# Mutating a nanobody against an archaeal EVE domain protein

The target was an EVE domain-containing protein from Candidatus Nitrosarchaeum limnium. Its binding site combined a helix bearing acidic and hydrophobic side chains with neighboring strands and lysine-rich loops.

Target sequence: MLAKNFWIFVIKNTDDELNRRIKKKEWPVYSYTVNRKKIQPGDKVIFYKAGEGNKVCLGTAETASAIKGEEGGIDYTVELGNVSIWKKSVMIKPLISKLEFIGNKEQWGLSMQGGVIHISEKDYGTIYAESK

Starting nanobody (VHH, 119 residues): QVQLVESGGGLVQAGGSLRLSCGASGTISNIISMGWYRQASGKQRELVASIWISGPTYYADSVKGRFTISRDNAKNTVYLQMNSLKPEDTAVYYCKAFVLQGKDYYTYWGQGTQVTVSS

A model of the two together, with the target as the first chain:
Amino acid sequence: MLAKNFWIFVIKNTDDELNRRIKKKEWPVYSYTVNRKKIQPGDKVIFYKAGEGNKVCLGTAETASAIKGEEGGIDYTVELGNVSIWKKSVMIKPLISKLEFIGNKEQWGLSMQGGVIHISEKDYGTIYAESK
Amino acid sequence: QVQLVESGGGLVQAGGSLRLSCGASGTISNIISMGWYRQASGKQRELVASIWISGPTYYADSVKGRFTISRDNAKNTVYLQMNSLKPEDTAVYYCKAFVLQGKDYYTYWGQGTQVTVSS
């Protein structure tokens, strides 16, 4: 039995791209994404909207597949289910001292680079608790 | 079905201001985000500004600092305050809503309101 994984899916693009991903229930994963092969159905996901004046988590989903794509390719996708967009966003900045995945607290934005970030169950719980 | 009705467009001199409104009505259960797009003659429709139910906003670079989007969730209404208007802002402005209905997400468009900025 594999342990359940927890992820942050980052969007830097316009709302049109985020809406498209939610509507299609798919998320892009690139070949250079660390730990991408650990993505399994049933993993937990938090959506993060990057950019000046935002930098907030705004919802959750569950993965509905492992990564999909041609072996040896550079572009993969993962399916999503159980998408939930919160009515109250969660700012990351007030939480950075509690978050293990953020190694550099002074330049915490560096930990939010990349589109798919592997995080601990503890960090997922810390962010999720603030959404309630 | 969801209906979006824009208002507040018109003719204004450069440097002036307008406030657009867009009200949503119908059988919608959950509007996730609302926004404003514009289409100038001969050009593709472009996103101007948007706002999510949870607060996050987006602005196109061409309008940052001049336009402000806001939302009254109780009335399912979005506003666009447009200041320091330029002739380049002349376009038909369309309201859009991204709505969760059942398990699926849908996009609805308004009919548009003309904004004309004279020099």
């Amino acid at each position: 039995m594999l342990a359940k994984n927890f992820w942050i899916f980052v969007i830097k693009n316009t709302d049109d791209e985020l809406n498209r991903r939610i509507k299609k229930k798919e998320w892009p994963v690139y070949s250079y994404t660390v730990n991408r092969k650990k993505i399994q159905p049933g993993d937990k996901v938090i959506f993060y909207k990057a950019g000046e004046g935002n930098k907030v988590c705004l919802g959750t989903a569950e993965t509905a597949s492992a990564i999909k794509g041609e072996e040896g390719g550079i572009d993969y996708t993962v399916e999503l289910g159980n998408v939930s967009i919160w009515k109250k966003s969660v700012m990351i900045k007030p939480l950075i001292s509690k978050l293990e995945f953020i190694g550099n607290k002074e330049q915490w934005g560096l930990s939010m680079q990349g589109g798919v970030i592997h995080i601990s169950e503890k960090d997922y719980g810390t962010i999720y608790a603030e959404s309630k | 079905q969801v209906q979006l009705v824009e208002s507040g467009g018109g003719l204004v001199q450069a440097g002036g201001s307008l406030r657009l409104s867009c009200g949503a009505s119908g059988t919608i259960s959950n509007i996730i985000s609302m926004g404003w797009y514009r289409q100038a003659s001969g050009k593709q429709r472009e996103l101007v500004a948007s706002i999510w139910i949870s607060g996050p906003t987006y602005y196109a670079d061409s309008v940052k600092g001049r336009f402000t989007i806001s939302r009254d969730n109780a009335k399912n209404t979005v506003y666009l305050q447009m200041n320091s208007l330029k002739p380049e802002d002349t376009a038909v402005y369309y309201c859009k809503a991204f709505v969760l209905q059942g398990k699926d997400y849908y996009t609805y468009w308004g009919q548009g309101t003309q904004v004309t900025v004279s020099s």

Residues are numbered sequentially along each chain, not by an antibody scheme. All structures and effects on binding were computed, so they are plausible estimates rather than measurements. Each mutant was made from the best design so far, initially the starting nanobody, and only improvements were carried forward.

## 1. S33→G

The binder's S33, in CDR1, made only glancing contact with target N19. The S33→G mutant was predicted to bind far less tightly than the starting design, and it had no reliable pose. Glycine removes the side chain and frees the backbone, so it may have loosened the loop or left a gap beside the target helix.

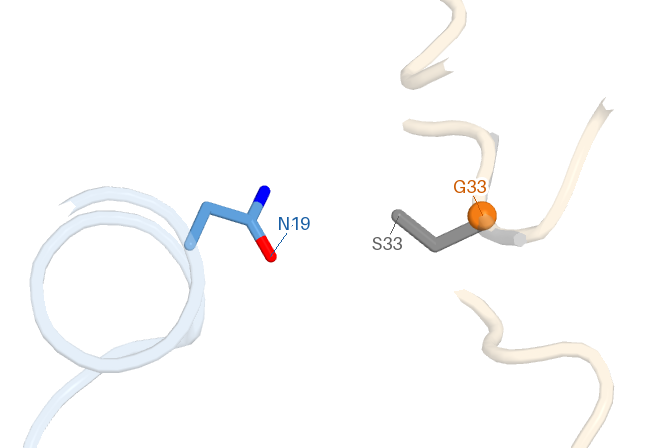
S33→G laid onto the earlier pose near target N19, with the old side chain in gray, the new residue in orange and the target in blue. In every panel, a dashed line is a polar contact in that particular model; the text goes by what most predictions agree on, which may be fewer bonds.

## 2. S50→R

S50, in the binder's CDR2, lay against target D15 and hydrogen-bonded to it. When S50→R was introduced, predicted binding declined sharply, and the nanobody could not be placed with confidence. Arginine can pair with aspartate, but it was probably too long for a space where a serine already reached the acid.

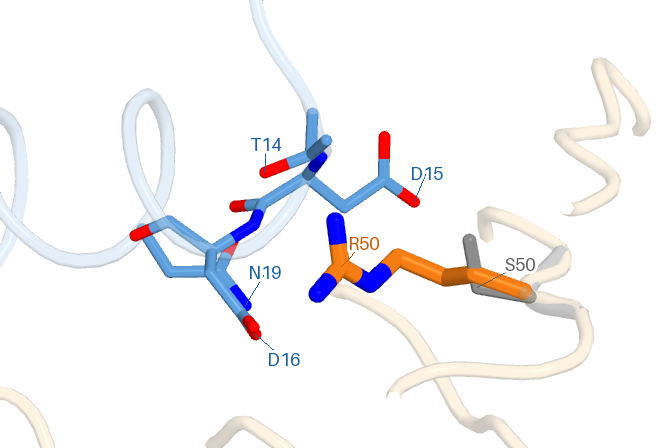
S50→R laid onto the earlier pose, with target T14, D15, D16 and N19.

## 3. W52→M

The binder's W52, in CDR2, hydrogen-bonded to target D15 and packed against D15, L18, L58 and I85. Swapped into the best design so far, W52→M severely impaired modelled binding. No dependable complex emerged. Methionine is hydrophobic, but it likely could not replace the broad indole ring or its hydrogen-bond donor.

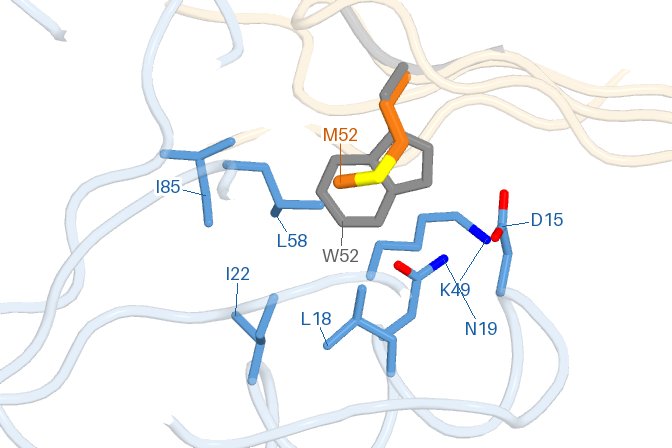
W52→M on the earlier pose, with target D15, L18, L58 and I85.

## 4. S54→L

S54, in the binder's CDR2, rested against the target loop formed by K87, K88 and S89. S54→L was predicted to be highly unfavorable for binding, and the pose became uncertain. A branched, nonpolar side chain may have been too bulky so close to this polar loop.

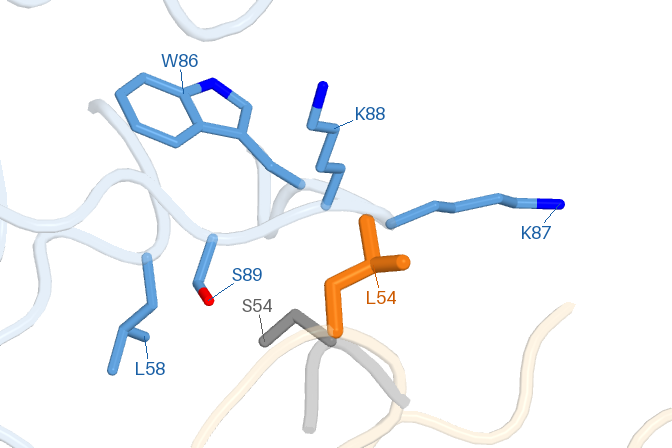
S54→L on the earlier pose, with target L58 and W86 through S89.

## 5. F98→L

The binder's F98, in CDR3, leaned on N19 and I22 of the target helix. The F98→L mutant was predicted to bind about as tightly as the best design so far and was not kept.

Leucine retained both contacts, suggesting that an aromatic ring was not essential. Elsewhere, binder Y58 gained contact with target D15 and binder Y105 hydrogen-bonded to the backbone of target V83, while binder P56 lost contact with target S89.

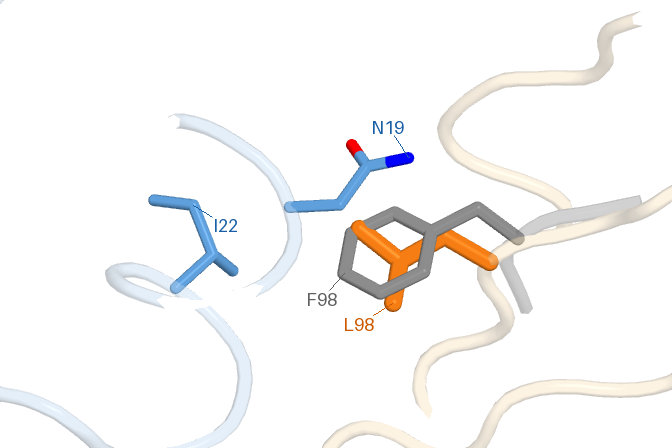
F98→L with target N19 and I22.

## 6. P56→Y

P56, in the binder's CDR2, touched target K49, V56 and S89. When P56→Y was introduced, computed binding fell steeply, leaving no trustworthy pose. The large phenol ring probably did not fit where the compact proline met the target's strands.

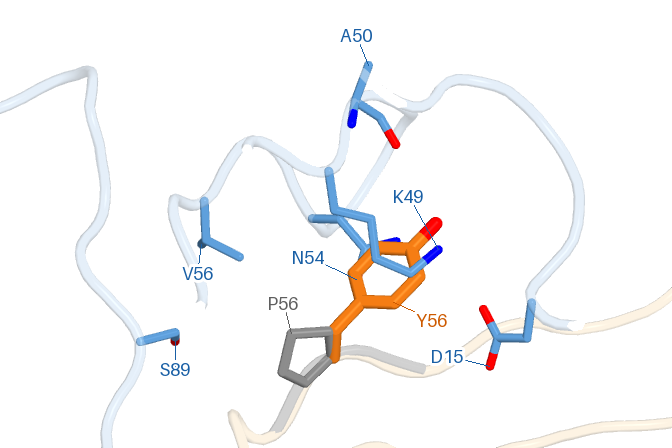
P56→Y on the earlier pose, with target K49, N54, V56 and S89.

## 7. W52→L

The binder's W52 spanned both polar and nonpolar chemistry, from target D15 to L18, L58 and I85. Swapping in W52→L greatly impaired predicted binding, and no convincing arrangement was found. Leucine suits hydrophobic neighbors, but it presumably covered too little of the patch, and its side chain offered the aspartate no hydrogen bond.

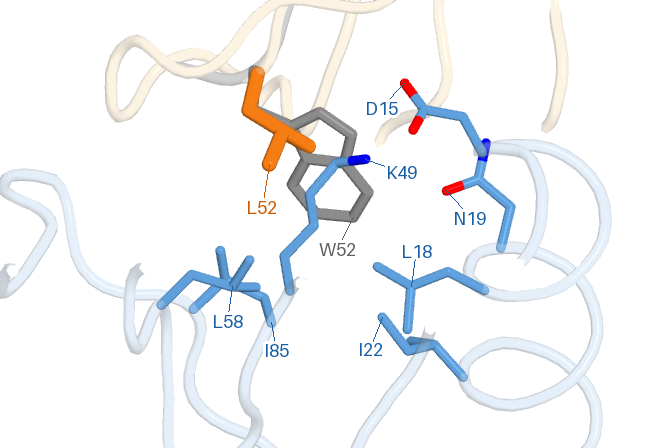
W52→L on the earlier pose, with target D15, L18, L58 and I85.

## 8. W52→R

W52→R put a positive charge where the binder's indole had met target D15 and the adjacent hydrophobic patch. The mutation was computed to be strongly unfavorable, with no reliable placement. Any attraction to the aspartate was probably outweighed by losing the ring and burying a charge among nonpolar side chains.

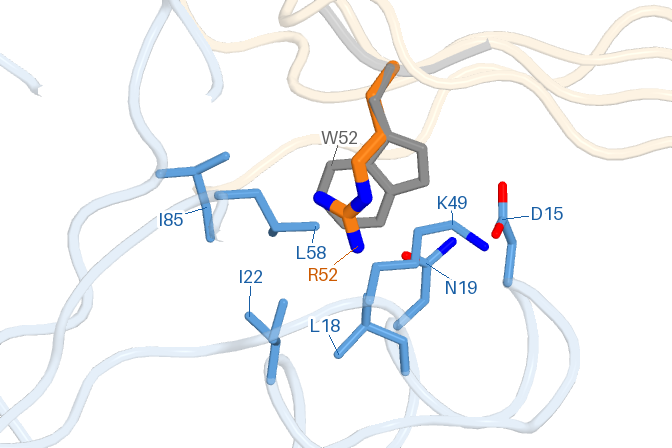
W52→R on the earlier pose, with target D15, L18, K49, L58 and I85.

## 9. T57→S

The binder's T57, in CDR2, hydrogen-bonded through its backbone to target N54. The T57→S mutant was predicted to bind less tightly than the best design so far, and its pose was uncertain. The contacts did not explain this loss, since serine has the same backbone groups.

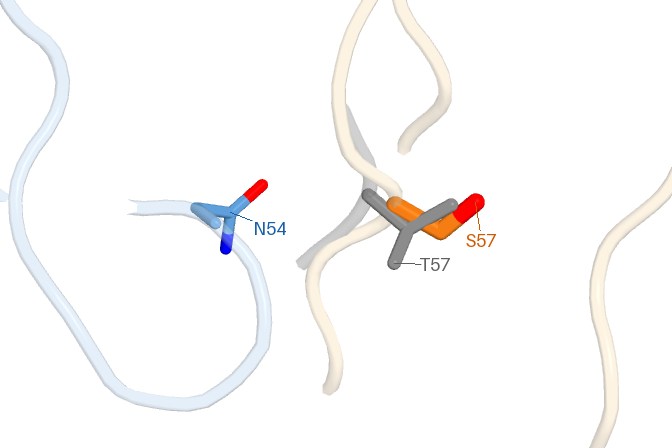
T57→S on the earlier pose, with target N54.

## 10. S54→Q

S54→Q placed a longer polar side chain where the binder's serine had met target K87, K88 and S89. When it was introduced, expected binding dropped markedly, and the complex could not be modelled confidently. Because polar glutamine and nonpolar leucine both fared badly, size was the likelier problem.

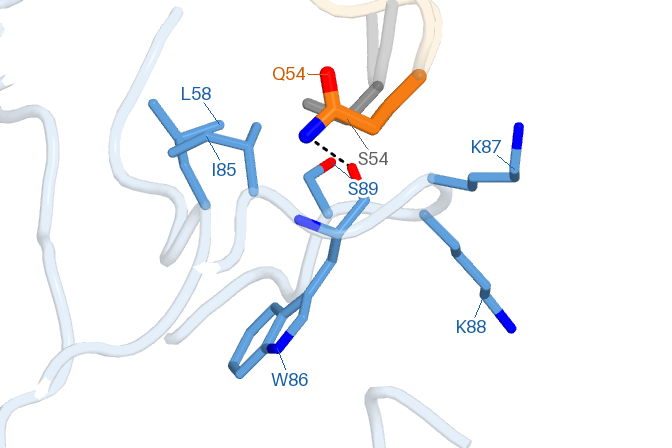
S54→Q with target L58 and I85 through S89.

## 11. F98→Y

F98→Y added a hydroxyl to the binder ring that lay on target N19 and I22. Swapped into the best design so far, it badly impaired predicted binding and gave no dependable pose. With leucine tolerated here, the hydroxyl may have crowded the helix or been buried without a partner.

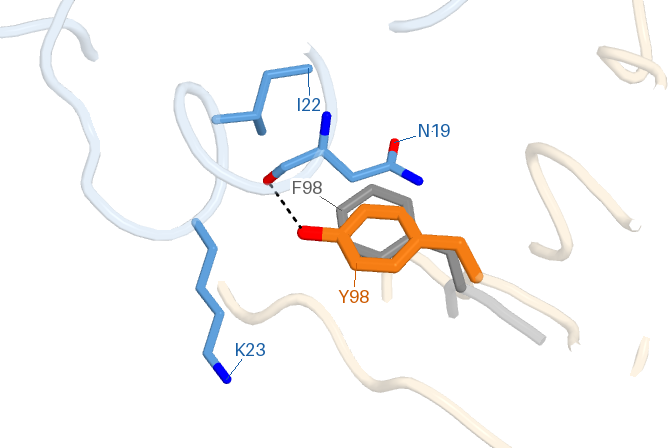
F98→Y with target N19, I22 and K23.

## 12. T57→R

T57→R gave a long, charged side chain to the binder residue whose backbone bonded to target N54. It was predicted to be roughly neutral for binding and was not kept. The hydrogen bond persisted, as suits a contact made by the main chain. Why arginine was tolerated when serine was not remained unclear.

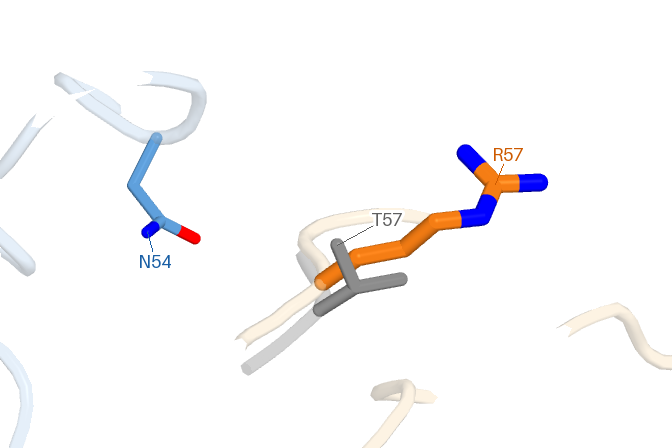
T57→R with target N54.

## 13. W52→V

W52→V put a short, branched side chain in place of the binder ring touching target D15, L18, L58 and I85. The mutant was predicted to bind much less tightly than the best design so far and lacked a credible pose. Like methionine, leucine and arginine, valine apparently could not supply a wide nonpolar face and a hydrogen bond together.

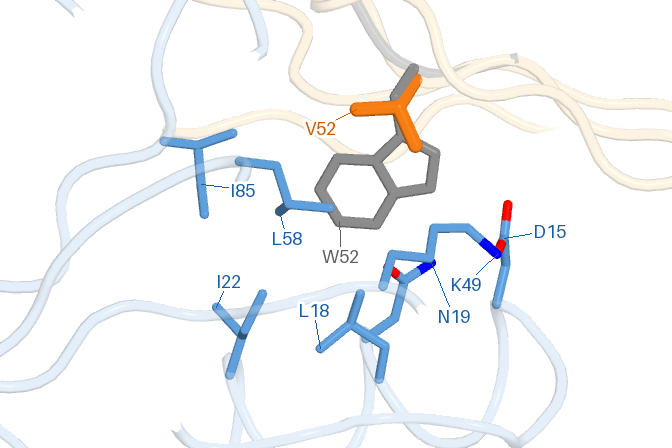
W52→V on the earlier pose, with target D15, L18, L58 and I85.

## 14. K103→W

K103, in the binder's CDR3, made a backbone hydrogen bond to target K25. When K103→W was introduced, modelled binding held about steady, and the mutation was not kept. Tryptophan preserved that bond and added no contacts, so the side chain seemed to matter little.

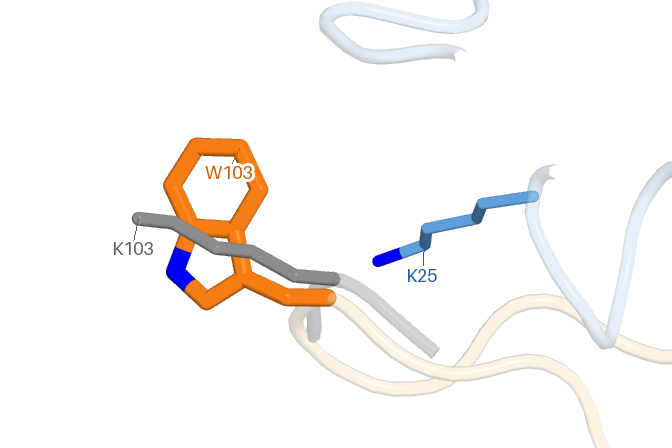
K103→W with target K25.

## 15. Y105→R

The binder's Y105, in CDR3, sat against target I22 and V83. Swapping in Y105→R heavily impaired computed binding and left the placement in doubt. Both partners are hydrophobic, so a flexible, charged side chain was probably a poor substitute for the ring, particularly near the target's lysines.

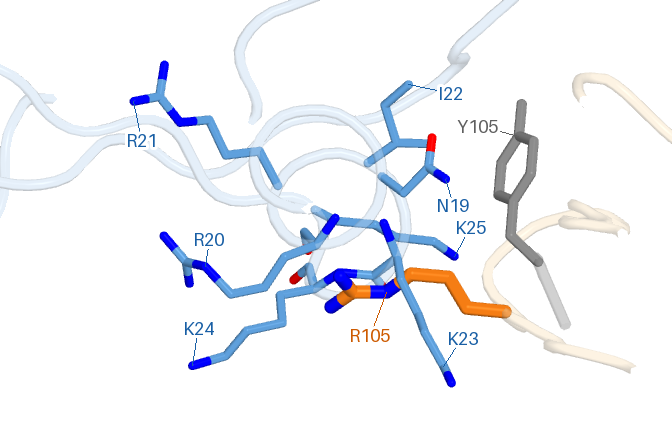
Y105→R on the earlier pose, with target N19 through K25.

## 16. I32→V

I32, in the binder's CDR1, packed against target I85. I32→V was predicted to be favorable for binding, and this mutant became the best design so far.

Valine still reached target I85, and binder F98 gained contact with target K23. Trimming one carbon may have let the loops settle more comfortably while preserving the hydrophobic contact.

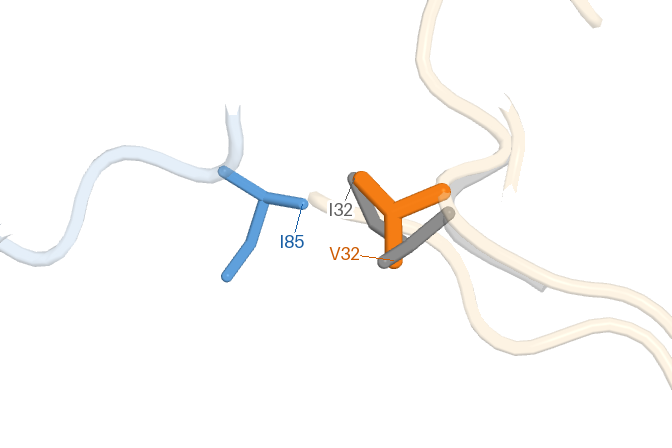
I32→V with target I85.

## 17. P56→V

P56→V was made in the design carrying V32, replacing the binder proline that touched target K49, V56 and S89. The mutant was predicted to bind far more tightly than the best design so far and took its place.

The new valine touched target K49 and V56 but not S89. Binder S50 also lost its packing against target D15, and binder S54 its contact with target K87, so the contacts alone did not explain the gain. Valine may have relieved proline's backbone constraint while remaining, unlike tyrosine, compact enough to fit.

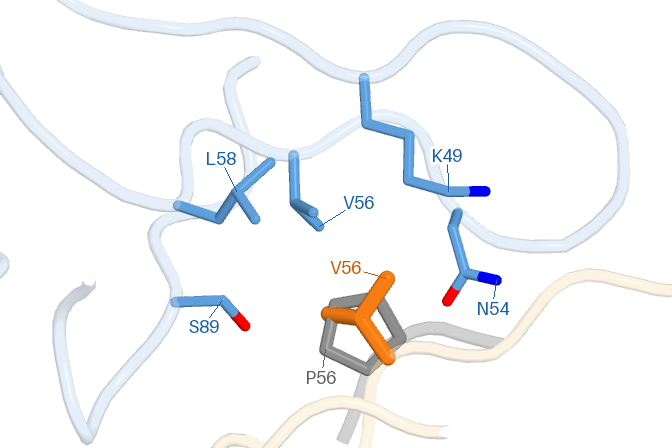
P56→V with target K49, N54, V56, L58 and S89.

## 18. S33→N

In the binder carrying V32 and V56, S33 only grazed target N19. When S33→N was introduced, predicted binding improved, and the mutation was kept.

Asparagine lightly brushed target D15 and N19. Binder S50 regained its packing against target D15, and binder V56 reached target L58. Given the loss with glycine, a slightly larger polar side chain may have filled spare room and supported its neighbors.

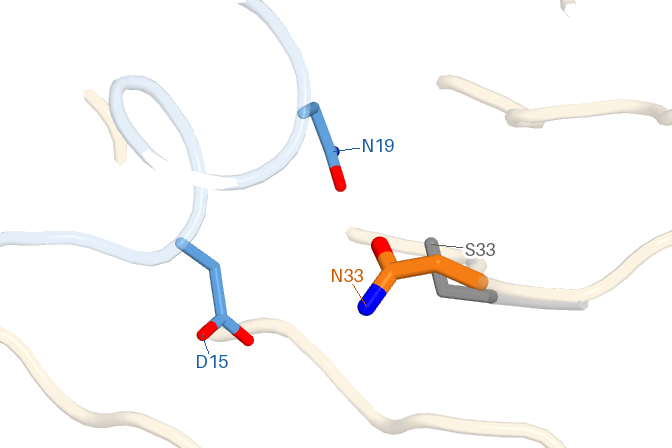
S33→N with target D15 and N19.

## The resulting design and what the target favored

The best design overall combined I32→V, P56→V and S33→N. It had a confidently modelled interface and was predicted to bind far better than the start.

Final sequence: QVQLVESGGGLVQAGGSLRLSCGASGTISNIVNMGWYRQASGKQRELVASIWISGVTYYADSVKGRFTISRDNAKNTVYLQMNSLKPEDTAVYYCKAFVLQGKDYYTYWGQGTQVTVSS

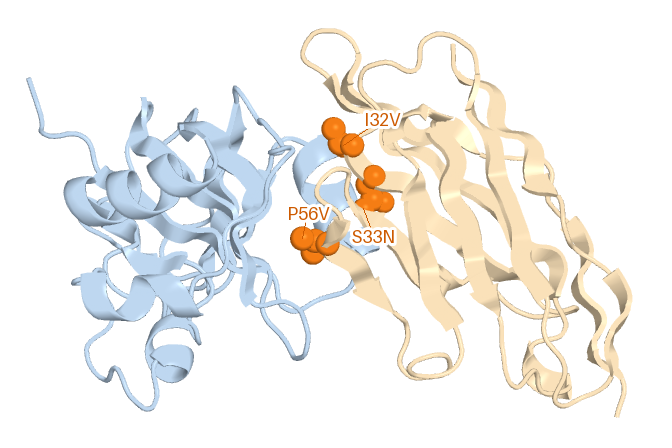
The whole final complex, with the target in pale blue, the binder in pale orange and side chains that differ from the start as orange spheres.

The predictions favored a binder that met the target's acidic helix with hydrogen-bond donors and covered the nonpolar patch beside it. Binder W52 did both, bonding to target D15 while covering L18, L58 and I85. Binder S50 also bonded to target D15, while binder Y37 and K96 engaged target D16 through a hydrogen bond and a salt bridge. In CDR3, F98 lay along target N19, I22 and K23, Y105 covered target I22, V83 and I85, and D104 formed a salt bridge with target K25.

Around this core, the predictions favored compact side chains on the binder: valine at 32 and especially at 56, asparagine at 33, and serine at 50 and 54. Position 98 accepted nonpolar phenylalanine or leucine, while arginine at 57 and tryptophan at 103 brought no clear benefit. The predictions argued against replacing W52, putting bulky residues at 50, 54 or 56, adding a hydroxyl at 98, or using glycine at 33, serine at 57 or arginine at 105.